# Antibody edits against a Dictyostelium MATH domain

The target is the MATH domain of TNF receptor-associated factor family protein DDB_G0285149 from Dictyostelium discoideum: KYSNQWVIENWMQKVIDIPNDEVTSTKRVSCPMFYFNSRKYNVSCFPNGFTPANKDYISLYLHLHEASPNINIKFSFEIVNSDPTKSIKKEKNSYFQNDKGIGWEKFAECKTINTLGEGFVVGNKLTIKFEI

The starting binder is an antibody Fv: VH: QVQLVQSGAEVKKPGASVKVSCKASGYTFTDYAINWMRQAPGQGLEWMGWIKPRSGSTTYADKFQGRVTFTLDTSISTAYMELSRLRSDDTAVYYCARNEGRTLNFDYWGQGTLVTVSS VL: DVVMTQSPLSLPVTLGQPASISCRSSQSLLYDGLAYALHWYLQKPGQSPQLLIYLESYRESGVPDRFSGSGSGTDFTLKISRVEAEDVGVYYCMQGLKLPPTFGQGTKLEIK

This is the structural model for those sequences.
């Protein structure tokens, strides 16, 4: 079992909208790569969603960097609140058959997370815990 | 309804220049890049480059660098492509297209402008 | 530049029968770890190209559900479950991951 904590610095800068630019990449934030059981992973966060349809949501994905892993992985993400009872945690068991990341397109609403004083964004940082 | 309407066909002599217009309607012009492609008779498609209307930033394919210029008139939601020092092998249908963004999927195309270069 | 190779280049099909077109790229088209930047276009005779499939398998609005895309990595397929007369034209795959975006050679679909 692997667990770690990822602190995303300058969070509000990453949320502040980039003008609809016709070739702008989606705002993505990625944790550093890590190894567990001889497999290479990382986590990506989209503060304004991966697709335009999800612009009001934070998206979170687990990436397993293998072309054909063919393995089931049980994993969870938690967006940490300063009050632990308000933290948002989701868990799933997913089959990784290719190198596409898997996770939640609508992990949490941007409005819920980004409202200052609600305990998620503290000191312009967002903390994500993950377990594999 | 998203629409890209291009200027009419042109016949040019070698050495001349041509300027093709692409008028956009049905969407916010500054939100999407305008790409230019061409297709010689009986051939496939070739990307020439793009212009981003918000910034005016351009990128030209290497083959056309130094001969092609993209410009805009945002007041009338219109993009322009000018190709200079025309040769007979520049005879083609020229297309403008809008890309939706992240991966250059061209969701709307102009109707095409035939440019014929002959003596 | 990323090389896009289509097969077959000529595809005669009996009306009502299925058709399949392959597209291979010289490198992986995985974008952001979440989508393949591979798009399919149809150019009907005398018309400009029209987008059919984007990001490998997403059908553009208004495209009939007899068209489907599949694939991963470097190998992609466009399928037509039942060819209709209006499907005649040249099909192009295109990669949108790397500049310059590049097209396959085209596959000419004809009713035999």
């Amino acid at each position: 079992k692997y667990s770690n904590q990822w602190v995303i610095e300058n969070w509000m800068q990453k949320v502040i909208d980039i003008p609809n630019d016709e070739v702008t990449s989606t705002k993505r934030v990625s944790c550093p790569m890590f190894y567990f059981n001889s497999r290479k992973y990382n986590v990506s966060c989209f503060p304004n969603g991966f697709t335009p349809a999800n612009k009001d949501y934070i998206s979170l994905y687990l990436h397993l960097h293998e072309a054909s892993p063919n393995i089931n992985i049980k994993f969870s993400f938690e967006i940490v609140n300063s009050d632990p009872t308000k933290s948002i945690k989701k868990e799933k068991n997913s089959y990784f058959q290719n190198d596409k990341g898997i996770g939640w397109e609508k992990f949490a609403e941007c409005k819920t997370i980004n409202t200052l004083g609600e305990g998620f964004v503290v000191g312009n940082k967002l903390t994500i815990k993950f377990e594999i | 309804q998203v629409q890209l309407v291009q200027s009419g066909a042109e016949v040019k002599k070698p050495g001349a220049s041509v300027k093709v217009s692409c008028k956009a309607s049905g969407y916010t012009f500054t939100d999407y890049a305008i790409n230019w492609m061409r297709q010689a008779p009986g051939q496939g498609l070739e990307w020439m480059g793009w212009i981003k209307p918000r910034s005016g930033s351009t990128t030209y394919a290497d083959k056309f660098q130094g001969r092609v210029t993209f410009t805009l008139d945002t007041s009338i939601s219109t993009a322009y492509m000018e190709l200079s020092r025309l040769r007979s092998d520049d005879t083609a249908v020229y297309y403008c297209a809008r890309n939706e963004g992240r991966t250059l999927n061209f969701d709307y195309w102009g109707q095409g402008t035939l440019v014929t270069v002959s003596s | 530049d990323v090389v896009m190779t289509q097969s077959p280049l000529s595809l005669p099909v009996t009306l009502g029968q299925p058709a399949s077109i392959s597209c291979r790229s010289s490198q992986s088209l995985l974008y952001d770890g979440l989508a393949y930047a591979l798009h399919w276009y149809l150019q009907k005779p005398g018309q400009s190209p029209q987008l059919l499939i984007y990001l490998e398998s997403y059908r553009e609005s208004g495209v009939p559900d007899r068209f489907s895309g599949s694939g991963s990595g470097t190998d992609f397929t466009l399928k037509i479950s039942r060819v209709e007369a209006e499907d005649v034209g040249v099909y192009y795959c295109m990669q949108g991951l790397k500049l310059p975006p590049t097209f396959g050679q085209g596959t000419k679909l004809e009713i035999k």

Numbering is sequential along each chain, not by an antibody scheme. Every structure and outcome here is predicted, and none comes from measurement.

The site is mostly loops. Heavy-chain W50, K52, P53 and R54 lie against the target stretch containing P19, E22 and V23, while heavy-chain R102 reaches target T26 and F50. In CDR-L1, light-chain L34 rests on a largely aromatic patch of target F46, F50, Y61, H63 and G101, with charged target residues R28, D99 and K100 nearby. The starting design is the first running best.

## 1. Heavy-chain R54K, light-chain D32M

What follows from swapping basic residues in CDR-H2 and removing an acid from CDR-L1?

The candidate ranks about the same, and neither edit is kept. Light-chain D32 forms a salt bridge with target R28. Methionine gives this up but retains the packing and backbone hydrogen bond there, and also reaches target T26, F46 and F50. Heavy-chain residue 54 moves from target P19 to E22 as the pose shifts. The new nonpolar contact may roughly offset the lost charge pair.

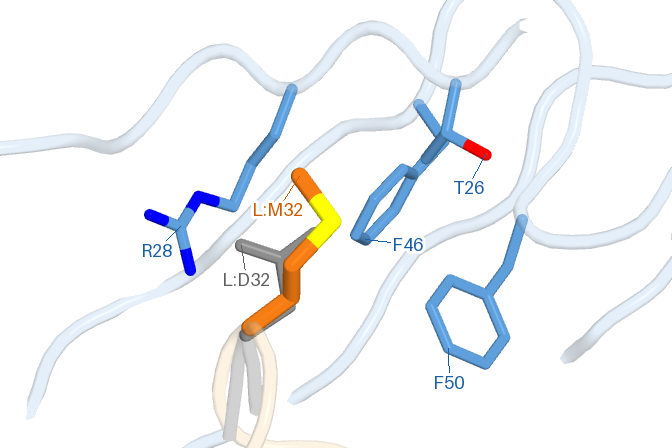
Light-chain D32M is shown with the old side chain gray, the new one orange, and target T26, R28, F46 and F50 blue. Only one of the repeated predictions is pictured each time, with dashes for its possible hydrogen bonds; a bond that most other predictions lack is treated as absent in the text.

## 2. Heavy-chain A33N and R54K

How does the same lysine fare alongside an asparagine in CDR-H1?

The pair is computed to be neutral, so the running best stands. Heavy-chain A33 grazes target E22 and heavy-chain R54 lies against target P19, but neither replacement holds a contact. In a shifted pose, CDR-H3 gains contacts with target E22 and V23, while light-chain Y36 loses its hydrogen bond to target D99. These changes plausibly cancel.

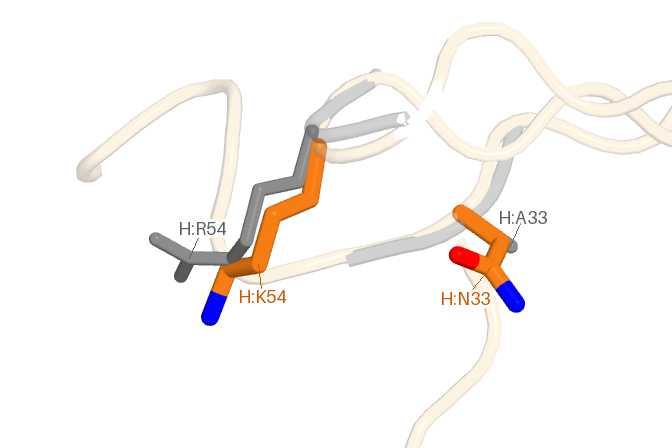
Heavy-chain R54K and A33N appear with the old binder overlaid on the new pose and no target residue near enough to draw.

## 3. Heavy-chain E100K and R102W, light-chain Y36H

What happens when CDR-H3 takes a charge reversal and a tryptophan, and CDR-L1 a smaller ring?

This candidate ranks worse and is dropped. Heavy-chain W102 keeps arginine's hydrogen bond to the target F50 backbone and trades the one to T26 for packing across target T26, F50, T51 and P52. Heavy-chain residue 100 only skims target P52 with either charge. Light-chain H36 loses tyrosine's hydrogen bond to target D99 and its contact with target K100. That loss may outweigh the added packing, though no edit is tested alone.

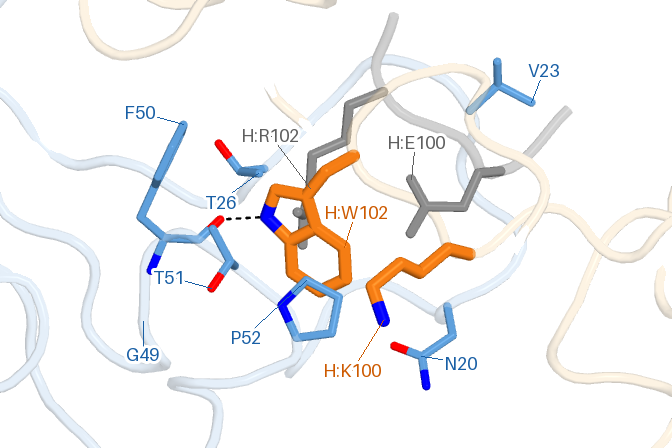
Heavy-chain R102W and E100K are shown with target residues including V23, T26, F50 and P52.

## 4. Heavy-chain A33H and R102V

How does histidine in CDR-H1 combine with valine in CDR-H3?

The result is expected to be a weaker binder, and both edits are discarded. No reliable pose emerges, so contacts cannot explain it. Valine's short, nonpolar side chain could not reproduce the hydrogen bonds from heavy-chain R102 to target T26 and F50, but the added bulk near target E22 could also matter.

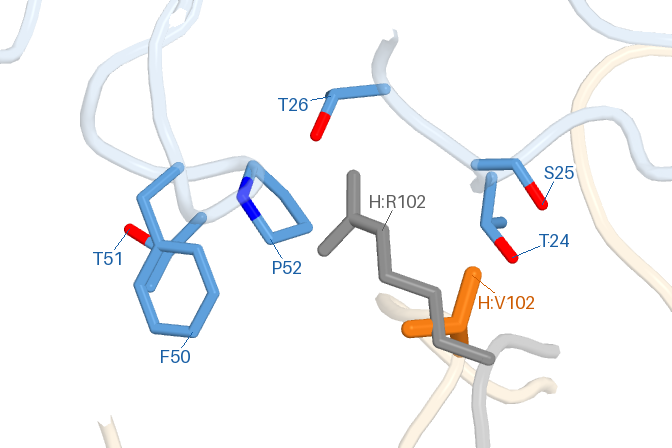
Heavy-chain R102V is shown with target T24 to T26 and F50 to P52.

## 5. Heavy-chain R54K, light-chain D32M and A35S

What does a serine in CDR-L1 do to the first candidate's pair of edits?

The combination ranks better, and all three edits enter the running best. Light-chain M32 again exchanges a salt bridge for broader packing, covering target T26, R28, F46 and F50. Heavy-chain K54 loses arginine's contact with target P19. Only light-chain A35S separates this from candidate 1, so it tips the balance in this background. Alanine and serine both sit against target F50, however, and the contacts do not reveal why.

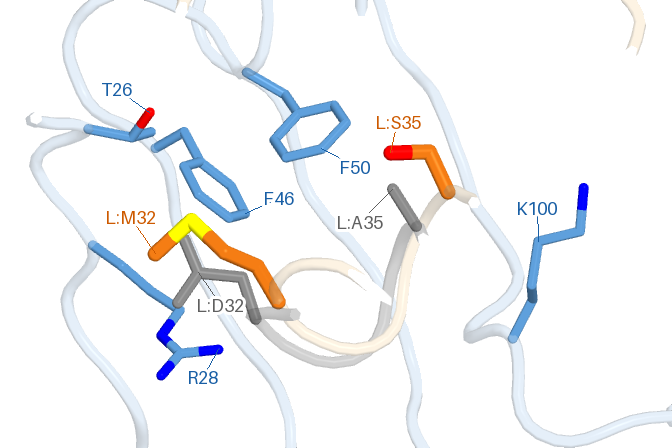
Light-chain D32M and A35S appear with target T26, R28, F46, F50 and K100.

## 6. Heavy-chain L104S, light-chain Y31F and M32D

What if the aspartate returns, its neighbor loses a hydroxyl, and a CDR-H3 leucine becomes serine?

These edits are computed to be unfavorable and are not kept. Light-chain D32 still touches target R28, F46 and F50, but lacks methionine's contact with T26 and backbone hydrogen bond to R28. Heavy-chain R102 also leaves target T26. Light-chain residue 31 stays on target F50, and heavy-chain residue 104 still only brushes target V23. Placing a charge against aromatic rings is a plausible cost.

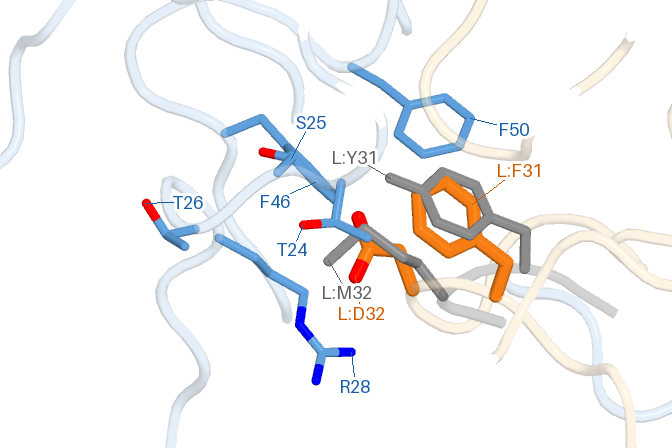
Light-chain M32D and Y31F appear with target T24 to T26, R28, F46 and F50.

## 7. Heavy-chain D31L and N99L, light-chain M32E

How does a longer acid fare, together with leucines in CDR-H1 and CDR-H3?

The candidate ranks worse, leaving the running best unchanged. Light-chain E32 keeps the backbone hydrogen bond and forms a salt bridge with target R28, but methionine's packing disappears. Heavy-chain residue 31 moves from the edge of target N20 onto V23, while heavy-chain residue 99 grazes target E22 instead of V23. Heavy-chain W50 and R102 release target V23 and T26, respectively. The salt bridge seems not to repay these losses.

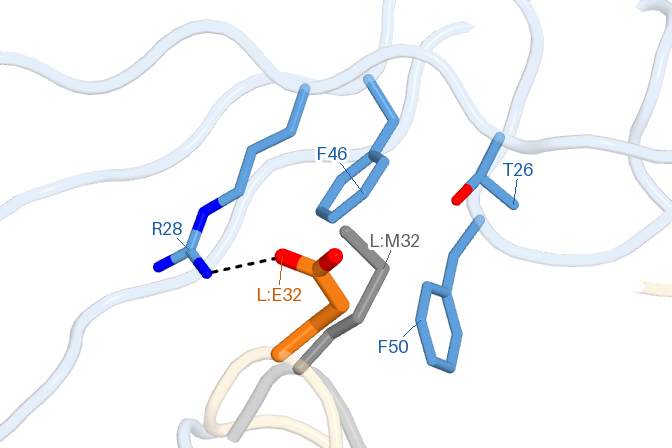
Light-chain M32E is shown with target T26, R28, F46 and F50.

## 8. Light-chain Y31F and L97K

What comes of pairing the CDR-L1 phenylalanine with a lysine in CDR-L3?

Predicted binding is about the same, and neither edit carries forward. Either ring at light-chain position 31 rests on target F50, and neither residue at light-chain position 97 holds a contact, which suggests that the hydroxyl and the leucine are dispensable here. Heavy-chain R102 loses its hydrogen bonds, perhaps offset by new ones from heavy-chain K52 and S55 to target D21.

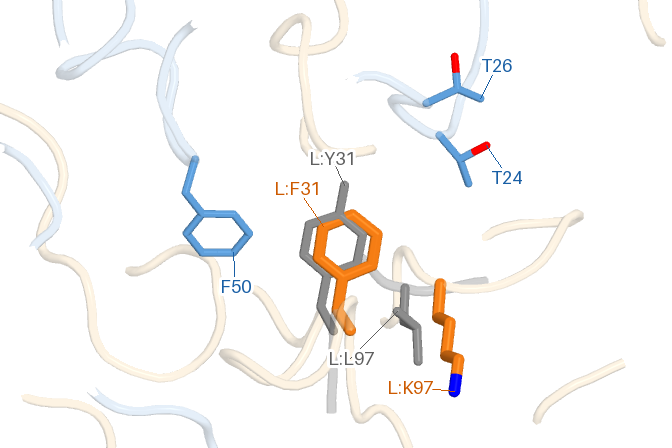
Light-chain Y31F and L97K appear with target T24, T26 and F50.

## 9. Heavy-chain W50I

What happens when a large CDR-H2 ring becomes a branched aliphatic side chain?

The ranking hardly moves, and tryptophan stays. Isoleucine loses the contact with target V23, and heavy-chain R102 lets go of target T26 and F50. In the shifted pose, heavy-chain Y32, K54 and S55 engage target E22. The heavy chain appears to have several comparable ways of meeting this loop.

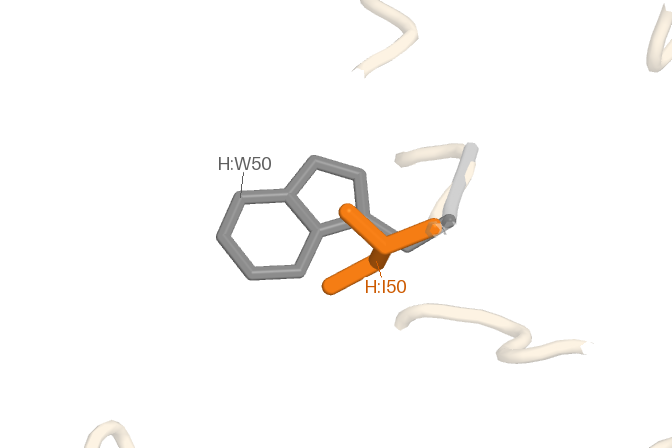
Heavy-chain W50I appears with the old binder overlaid on the new pose and no target residue near enough to draw.

## 10. Heavy-chain R102F, light-chain Y31M and G33E

How does a ring in CDR-H3 combine with methionine and glutamate in CDR-L1?

This candidate ranks level with the running best and is set aside. Heavy-chain F102 replaces arginine's hydrogen bonds with a backbone bond to target V23 and packing against target T24, S25 and F50 to P52. Light-chain E33 keeps glycine's backbone bond to target G101 and adds a salt bridge to target R28. Against those gains, light-chain M31 scarcely reaches target F50, where tyrosine rested, and light-chain Y36 loses target D99 and K100.

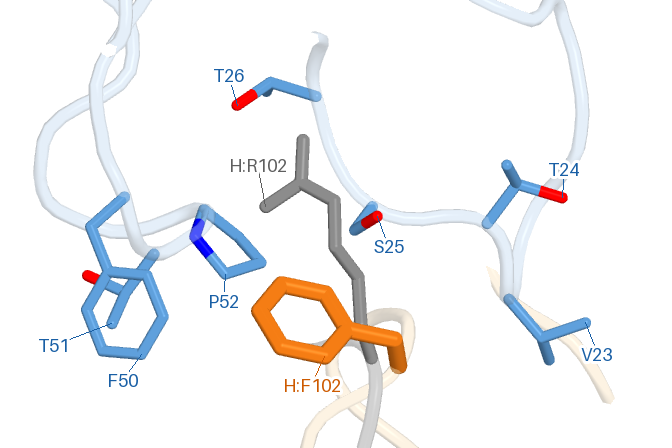
Heavy-chain R102F is shown with target V23 to T26 and F50 to P52.

## 11. Heavy-chain K54R, light-chain M32D

What if two retained edits are reversed, leaving only light-chain A35S?

The reversal is computed to be unfavorable and is rejected. Heavy-chain R54 regains target P19. Light-chain D32 keeps target F50 and the backbone bond to R28, but loses the packing against T26, R28 and F46 and forms no salt bridge. Serine alone therefore does not reproduce candidate 5's gain. The contacts point to methionine as its likelier partner, although lysine is removed too.

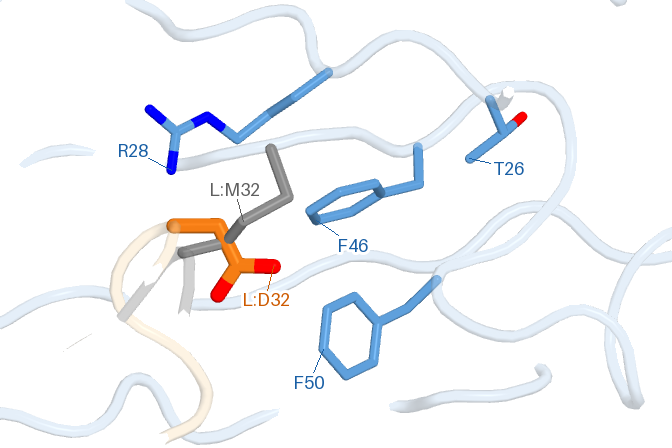
Light-chain M32D appears with target T26, R28, F46 and F50.

## 12. Heavy-chain L104P

What does a proline do in CDR-H3?

It yields what is expected to be a stronger binder, which becomes the running best. Leucine only brushes target V23, and proline has no lasting contact. Heavy-chain P53 gains target D21, but heavy-chain R102 loses its hydrogen bonds and light-chain Y36 leaves target K100, so the contacts do not explain the gain. Proline restricts the backbone and may hold the loop in a useful shape.

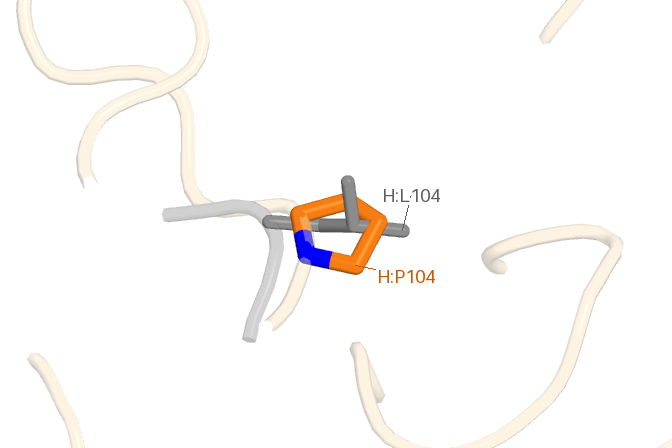
Heavy-chain L104P appears with the old binder overlaid on the new pose and no target residue near enough to draw.

## 13. Heavy-chain N99L, light-chain G33N

How does leucine at the start of CDR-H3 fare with asparagine replacing the CDR-L1 glycine?

The pair ranks better, and both edits join the running best. Heavy-chain N99 has no stable contact, whereas leucine lies against target E22 and V23, a nonpolar match for the valine. Light-chain N33 preserves the backbone bond to target G101, and light-chain Y36 regains target K100. Leucine's packing is a possible cause, but neither edit is isolated, and the same leucine made little contact amid candidate 7's different edits.

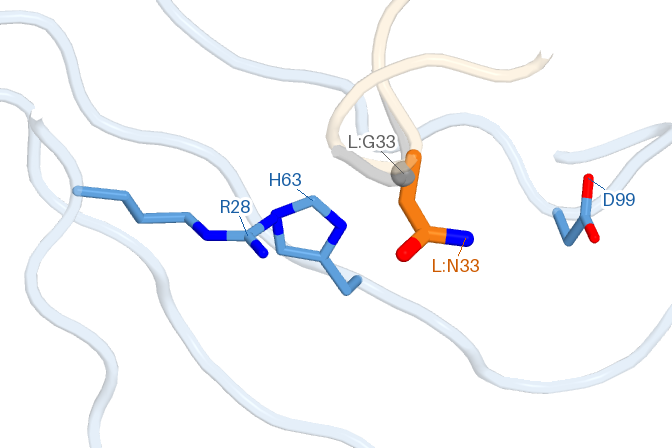
Light-chain G33N is shown with target R28, H63 and D99.

## 14. Light-chain S35I

What happens when the CDR-L1 serine becomes larger and hydrophobic?

The candidate ranks far worse, so serine stays. Serine sits against target F50, while with isoleucine the complex cannot be placed with confidence. Since both alanine and serine fit, the likely explanation is that there is too little room for a bulky, branched side chain.

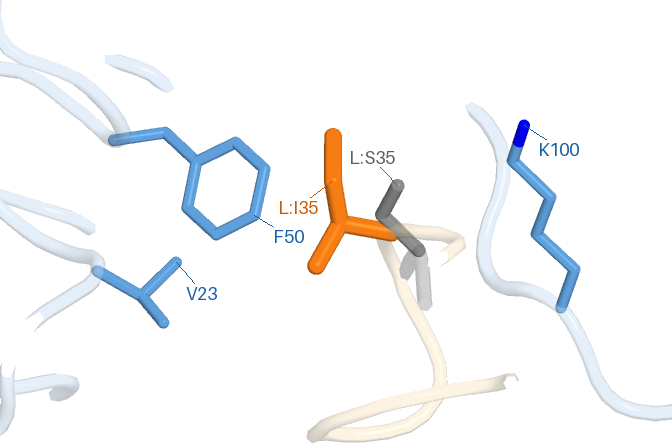
Light-chain S35I appears with target V23, F50 and K100.

## 15. Heavy-chain P104L, light-chain M32D

What follows from restoring these two starting residues?

A far weaker binder is expected, and the running best stands. In that design, heavy-chain P104 now touches target V23, and light-chain M32 covers target T26, R28 and F50. The reverted candidate has no dependable pose. The result agrees with the proline's earlier gain and the setbacks involving light-chain M32D, but the cost cannot be divided between the edits.

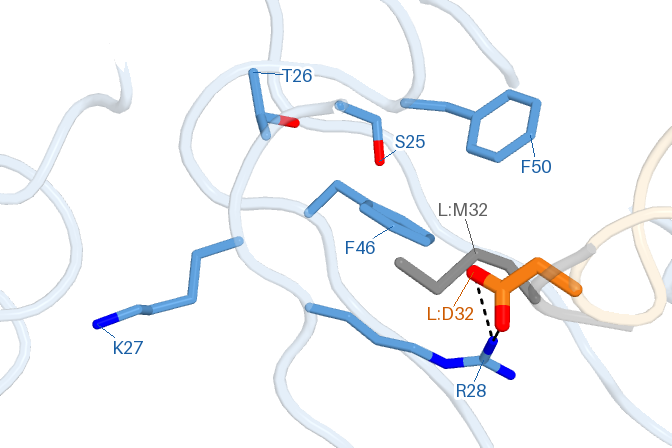
Light-chain M32D is shown with target S25 to R28, F46 and F50.

## The final design and what the target wants

Candidate 13 is the overall best, ranking far better than the start with a confidently predicted interface. It carries heavy-chain R54K, N99L and L104P and light-chain D32M, G33N and A35S.

Its sequence is: VH: QVQLVQSGAEVKKPGASVKVSCKASGYTFTDYAINWMRQAPGQGLEWMGWIKPKSGSTTYADKFQGRVTFTLDTSISTAYMELSRLRSDDTAVYYCARLEGRTPNFDYWGQGTLVTVSS VL: DVVMTQSPLSLPVTLGQPASISCRSSQSLLYMNLSYALHWYLQKPGQSPQLLIYLESYRESGVPDRFSGSGSGTDFTLKISRVEAEDVGVYYCMQGLKLPPTFGQGTKLEIK

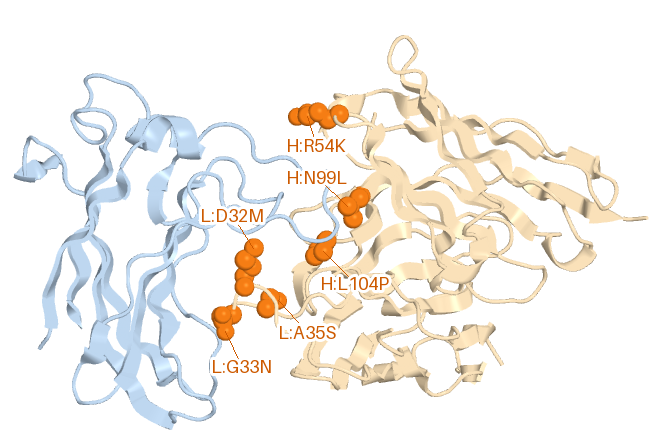
The final complex shows the target in pale blue, the binder in pale orange, and side chains that differ from the start as orange spheres.

The predictions favor a CDR-L1 fitted closely around target F50. Light-chain L34 covers the aromatic patch, though it is never varied. Light-chain position 32 suits a flexible, nonpolar methionine, paired with a small serine at position 35. Tyrosine or phenylalanine at light-chain position 31 maintains contact with target F50, while light-chain position 33 bonds to target G101 through its backbone with every residue tried. Light-chain Y36 lies against target K100, and the unedited light-chain L55 and Y58 extend the interface over target F50, T51 and E105.

On the heavy chain, the predictions favor proline at position 104 and, less certainly, leucine at 99, both beside target V23. Heavy-chain positions 50 and 54 appear more tolerant. Heavy-chain R102 ends up against target K27 and P52, and no candidate replacing it ranks better.

The predictions argue against bulk at light-chain position 35 and against replacing light-chain M32 with an acid, even one that pairs with target R28, although those acids are only tested alongside other edits.